Q: A lysine sits on a strand of the target, the addiction module toxin RelE from the Bacteroidota/Chlorobiota group, facing a nanobody binder.

The target reads: MKVHLIRKETIQAYTLKNARSKSSFRLWLTAIRFADWQAPEDIQDTFGAADLLGNGSNRVVFDIGGNNYRMICKYAFGEKQVHLFVCWIGTHAAYDKLCKHNEQYTVNLY

The starting binder reads: QVQLVESGGGLVQVGGSLRLSCVVSGSTLSDYLLGWYRQAPGKRREMVADIFSNSNPDYAGSVKGRFTISRDNAKKTSYLQMNNVKPEDTGVYYCRLLNDDDYWGQGTQVTVSS

How should I read the answers?

A: Every structure and every change in binding here comes from computation, and none is measured. Numbering runs sequentially along each chain, with no antibody scheme. That lysine is the target's K74. Each round edits the current lead, initially the starting binder.

Q: The first round changes D to Y at position 58. This CDR2 aspartate forms salt bridges with the target's R59 and K74. Is the edit expected to increase affinity?

A: No, a large decrease is expected, and the binder cannot be placed reliably. A neutral tyrosine probably leaves those positive charges without the partner they need.

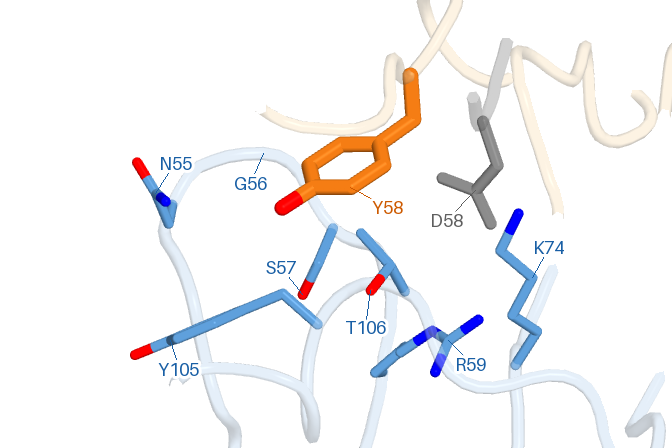
D to Y at position 58, with the old side chain gray, the new one orange and target residues, including R59 and K74, blue. These views use one predicted model apiece and draw its polar contacts as dashes; only those that persist from model to model count as bonds in the text.

Q: Next come D to Y at position 31 and L to V at position 33, in CDR1. D31 grazes the target's H83, and L33 rests against its F85. Can you tell me whether they improve or worsen binding?

A: They worsen predicted binding greatly, leaving the complex uncertain. Tyrosine may be too bulky or valine too short, but their effects cannot be separated.

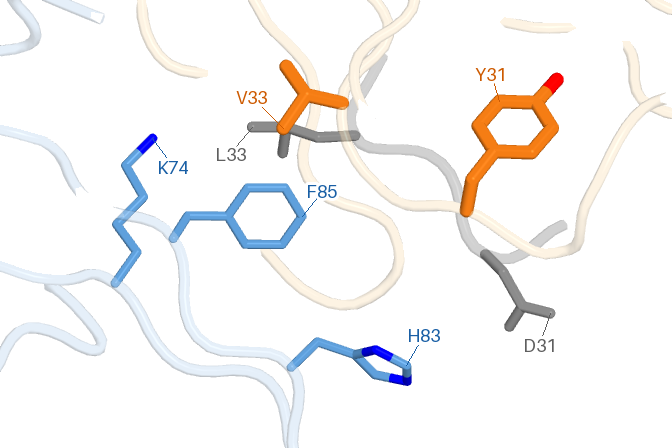
The edits at positions 31 and 33, with the target's K74, H83 and F85.

Q: In CDR3, D100 hydrogen-bonds to the target's H4, and D101 brushes its R7. Is binding gained or reduced with D to Y at position 100 and D to L at position 101?

A: Reduced, in the prediction. Y100 lies against H4 and hydrogen-bonds to the target's Q81, while L101 finds no lasting contact. Losing negative charge near histidine and arginine may outweigh the new packing.

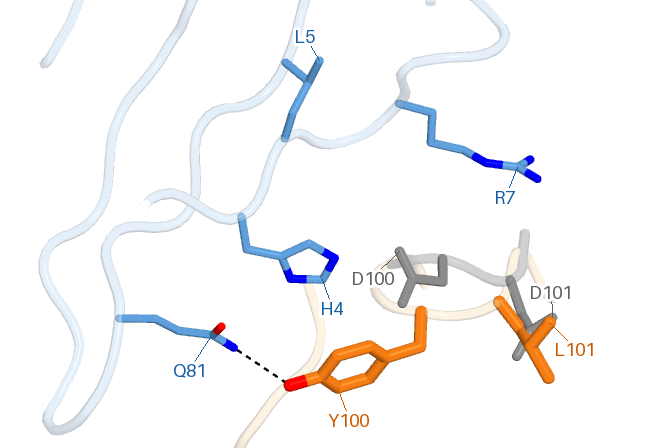
The edits at positions 100 and 101, with the target's H4, R7 and Q81.

Q: In CDR2, D50 makes a salt bridge to the target's K74 and a hydrogen bond to its N108. S55 skims the target's N58 and A76. Say whether D to Y at position 50 with S to G at position 55 hurts or helps.

A: The pair is predicted to hurt badly, and no dependable arrangement emerges. The missing acid beside K74 is the likelier cause, though glycine could also loosen the loop.

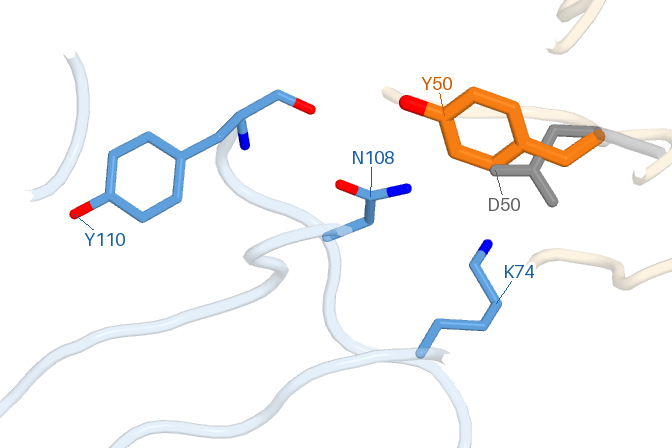
D to Y at position 50, laid onto the earlier pose, with the target's K74, N108 and Y110.

Q: The binder's F52 sits against the target's A76, H83 and F85, and D100 bonds to H4. Would F to Q at position 52 with D to K at position 100 make a stronger or weaker candidate?

A: Much weaker, the model suggests, with no trustworthy placement. Glutamine gives up an aromatic surface and lysine reverses a charge, so either could be responsible.

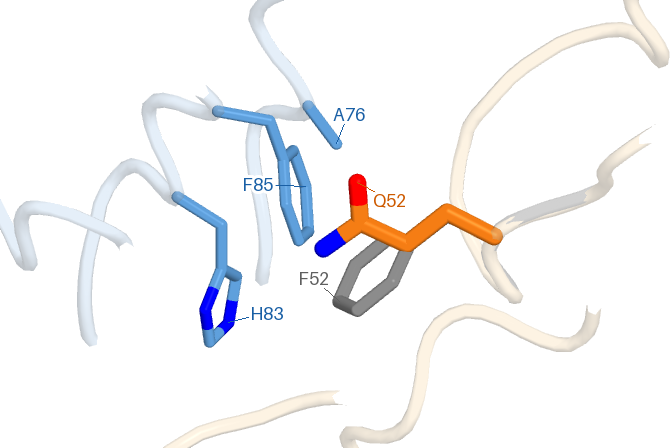
F to Q at position 52, laid onto the earlier pose, with the target's A76, H83 and F85.

Q: What's the verdict on D to E at position 31 with L to N at position 98? D31 only grazes H83, while L98, in CDR3, lies against the target's I6 and R7.

A: Favourable: predicted binding improves, and this becomes the current lead. The longer E31 reaches the target's G78 and hydrogen-bonds to H83 and the backbone of E79, despite nearing that residue's negative charge. N98 hydrogen-bonds to R7.

Elsewhere, the binder's N99 backbone bonds to R7 and its N56 to the target's G56 backbone, although its R96 comes near the similarly charged R7. The added hydrogen bonds plausibly explain the gain, with neither edit isolated.

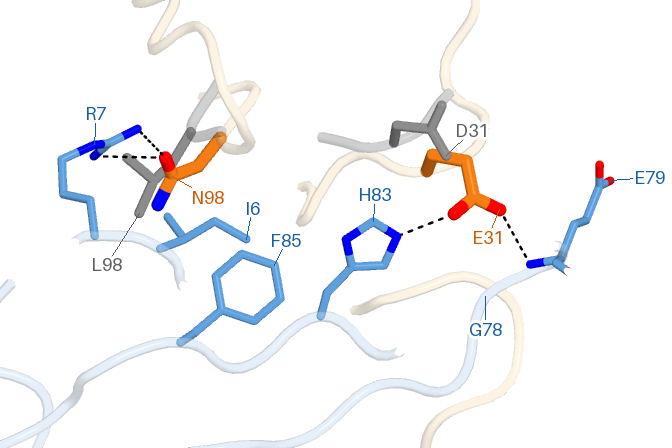
The edits at positions 31 and 98, with the target's I6, R7, G78, E79 and H83.

Q: D50 pairs with K74 and N108, and D101 brushes R7. Are D to E at position 50 and D to K at position 101 expected to increase affinity?

A: No real change is expected, so the current lead stays. E50 keeps the same partners, and K101 remains peripheral. Gains, including the binder's Y37 bonding to N108, may offset the loss of its N56 hydrogen bond and its D102 salt bridge to R7. Either acid seems to serve at position 50.

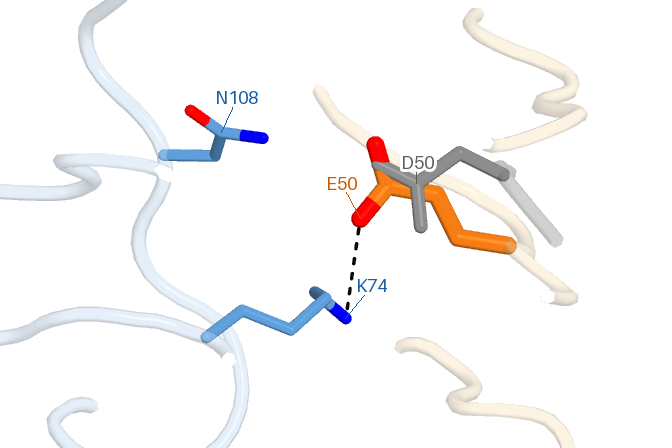
D to E at position 50, with the target's K74 and N108.

Q: E31 contacts G78, E79 and H83, and the binder's D102 forms a salt bridge with R7. Do E to R at position 31 and D to E at position 102 improve or worsen binding?

A: They worsen it sharply in the model, and the binder's position becomes doubtful. Arginine might seem suited to the nearby E79, but it may disrupt the hydrogen bonds glutamate accepts. The longer acid at 102 could also contribute.

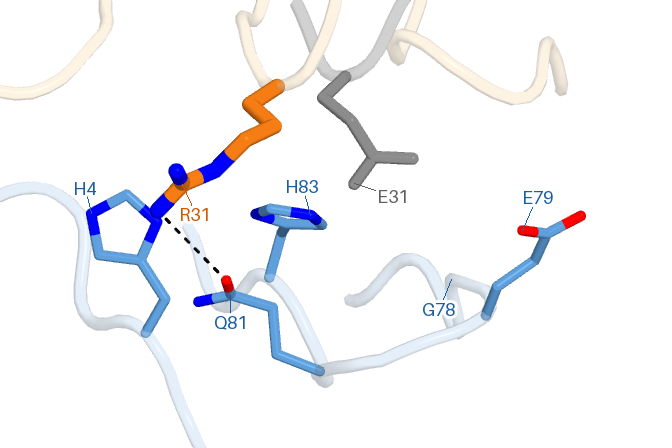
E to R at position 31, with the target's G78, E79 and H83.

Q: The binder's N99 hydrogen-bonds to H4 and, through its backbone, to R7. Is binding gained or reduced with N to G at position 99?

A: Gained, by prediction, and the edit joins the current lead. G99 keeps the backbone bond to R7, but the H4 bond goes, as does D50's bond to N108. The contacts don't explain the gain; perhaps glycine lets CDR3 bend more comfortably.

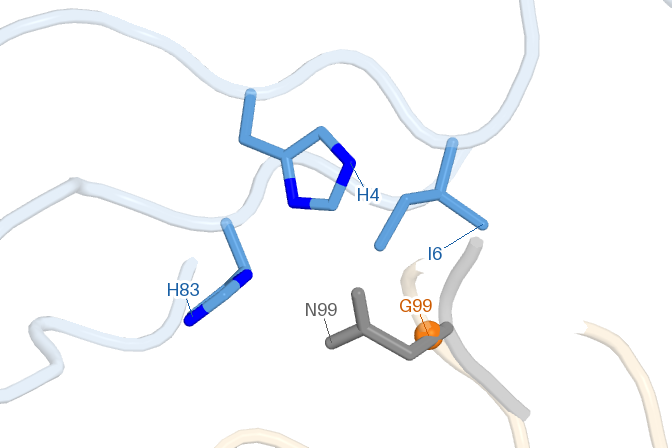
N to G at position 99, with the target's H4, I6 and H83.

Q: N98 now hydrogen-bonds to R7 and leans on F85. Say whether N to V at position 98 hurts or helps.

A: It hurts predicted binding greatly. V98 still meets F85 but cannot bond to R7, and D100 loses its packing against H4. This edit comes alone, so it argues that the polar amide matters here.

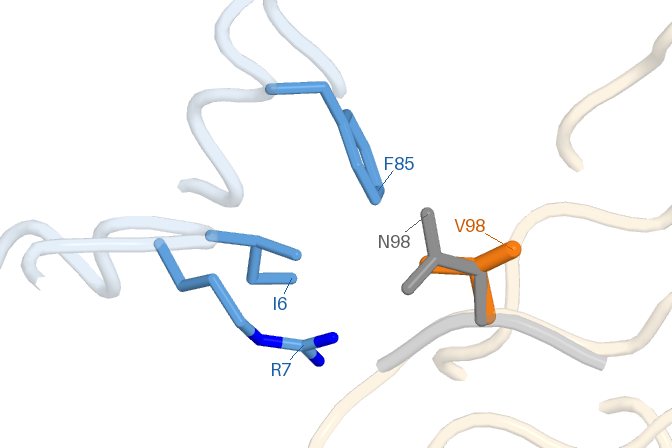
N to V at position 98, with the target's I6, R7 and F85.

Q: In CDR2, N54 hydrogen-bonds to the backbone of the target's F77, while CDR3's D101 brushes R7. Would N to H at position 54 with D to E at position 101 be stronger or weaker?

A: Neither; it seems equivalent in the model and is not kept. H54 has no persistent contact, and E101 stays marginal. The F77 bond appears dispensable.

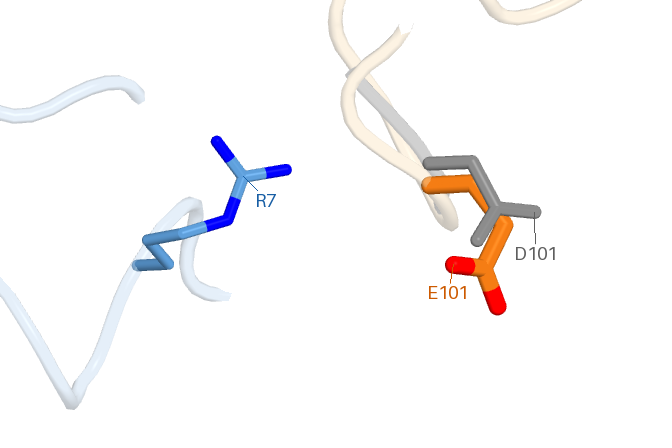
D to E at position 101, with the target's R7.

Q: F52 nestles against A76, G78 and H83, and N98 engages R7 and F85. What's the verdict on F to Y at position 52 with N to I at position 98?

A: Unfavourable, with far weaker predicted binding. Y52 contacts A76, H83 and F85, but I98 only skims I6 and F85. G99's bond to R7 and E31's to the E79 backbone also disappear. Isoleucine probably repeats valine's problem, so tyrosine's own effect is unclear.

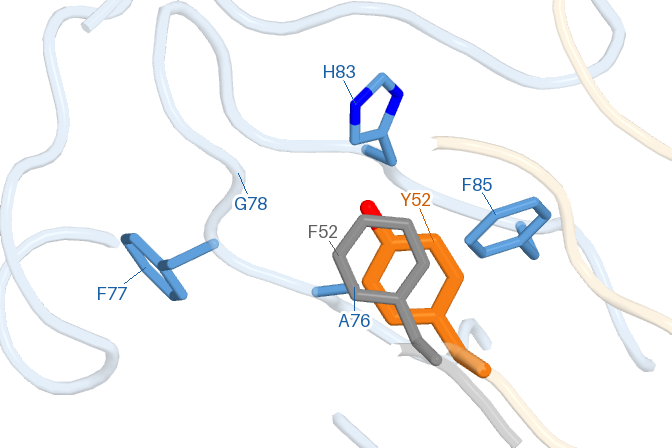
F to Y at position 52, with the target's A76, G78, H83 and F85.

Q: D50 holds its salt bridge to K74, and the binder's N56 lightly touches the target's G56 and N58. Are D to F at position 50 and N to G at position 56 expected to increase affinity?

A: No, a steep decrease is expected, with no reliable docking. As with tyrosine, an aromatic ring likely cannot replace the acid beside K74, although both come with a glycine edit.

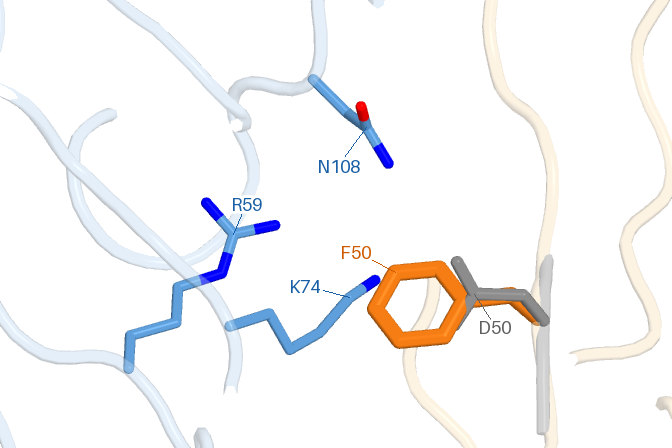
D to F at position 50, laid onto the earlier pose, with the target's R59, K74 and N108.

Q: L33 rests on F85, and D100 both bonds to and presses against H4. Can you tell me whether L to M at position 33 with D to E at position 100 improves or worsens binding?

A: It improves predicted binding, and both edits enter the current lead. M33 and E100 keep the same partners, and D50 regains its bond to N108. Longer side chains of similar chemistry may simply fit better.

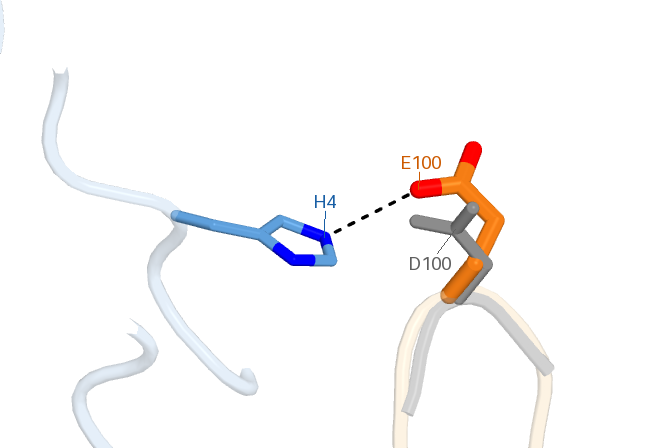
D to E at position 100, with the target's H4.

Q: D101 still just brushes R7. Is binding gained or reduced with D to E at position 101 alone?

A: Neither; predicted binding is about unchanged, and the current lead stands. E101 is equally remote, consistent with a position at the interface's edge.

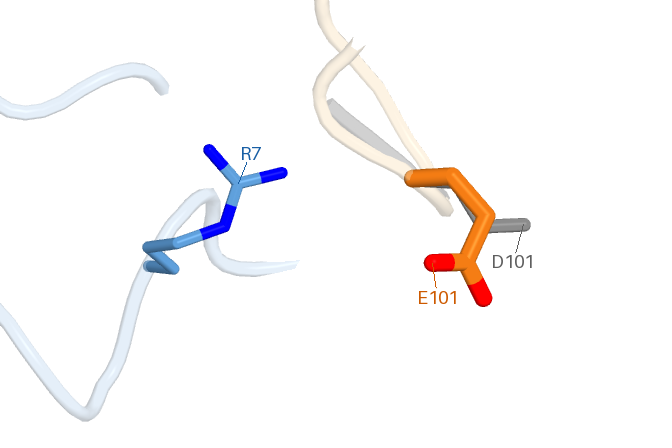
D to E at position 101, with the target's R7.

Q: D58 bridges R59 and K74, and E100 engages H4. Say whether D to Y at position 58 with E to D at position 100 hurts or helps.

A: It hurts considerably in the prediction. Y58 lies against the target's G56, S57 and Y105, without the salt bridges. D100 keeps the H4 bond but not the packing, and E31 loses its bond to E79. The lost charge pairing probably dominates, echoing the first round.

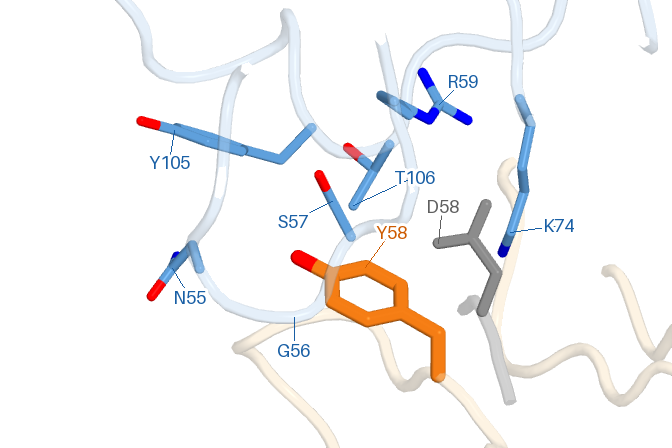
D to Y at position 58, with the target's G56, S57, R59, K74 and Y105.

Q: The binder's S53 has no regular target contact, and D58 pairs with R59 and K74. Would S to G at position 53 with D to Y at position 58 be stronger or weaker?

A: Weaker, the model suggests. G53 makes no lasting contact, and Y58 meets G56 and S57. The binder's Y37 gains a contact with N108, while its M47 and D50 lose theirs. Again, packing seems a poor substitute for the salt bridges.

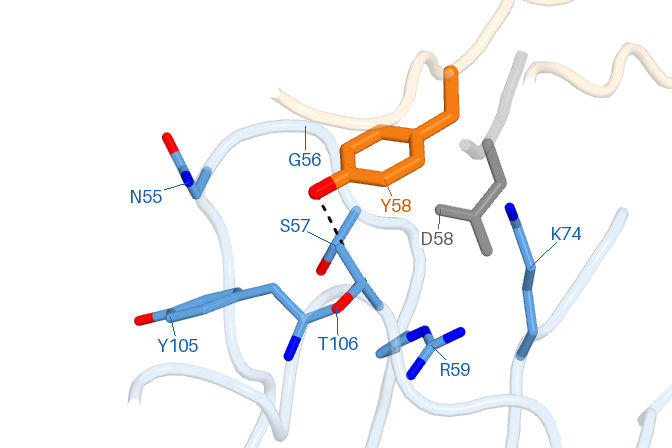
D to Y at position 58, with the target's G56, S57, R59 and K74.

Q: Which design comes out best?

A: The current lead, carrying E31, M33, N98, G99 and E100. It is predicted to bind far better than the start, with a confidently modelled interface.

Its sequence is: QVQLVESGGGLVQVGGSLRLSCVVSGSTLSEYMLGWYRQAPGKRREMVADIFSNSNPDYAGSVKGRFTISRDNAKKTSYLQMNNVKPEDTGVYYCRLNGEDDYWGQGTQVTVSS

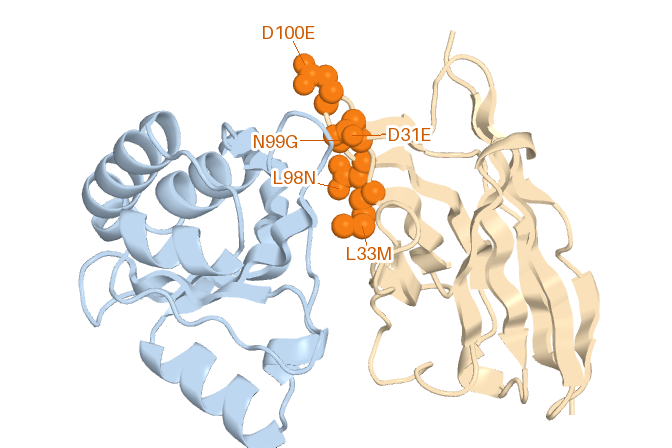
The final complex, with the target pale blue, the binder pale orange and side chains that differ from the start as orange spheres.

Q: What does this target want from a binder?

A: The predictions favor acids at binder positions 50 and 58, facing the target's K74 and R59. They favor nonpolar packing from F52 against A76, G78 and H83, and from M33 against F85. Glutamates at 31 and 100 reach H83 and H4, while N98, the G99 backbone and D102 surround R7. The binder's Y37, M47 and R96 hold the target's tail at N108 and Y110.

Positions 54 and 101 look tolerant. The predictions argue against aromatics at 50 or 58, valine or isoleucine at 98 and, less certainly because those edits come in pairs, tyrosine or positive side chains at 31 and 100.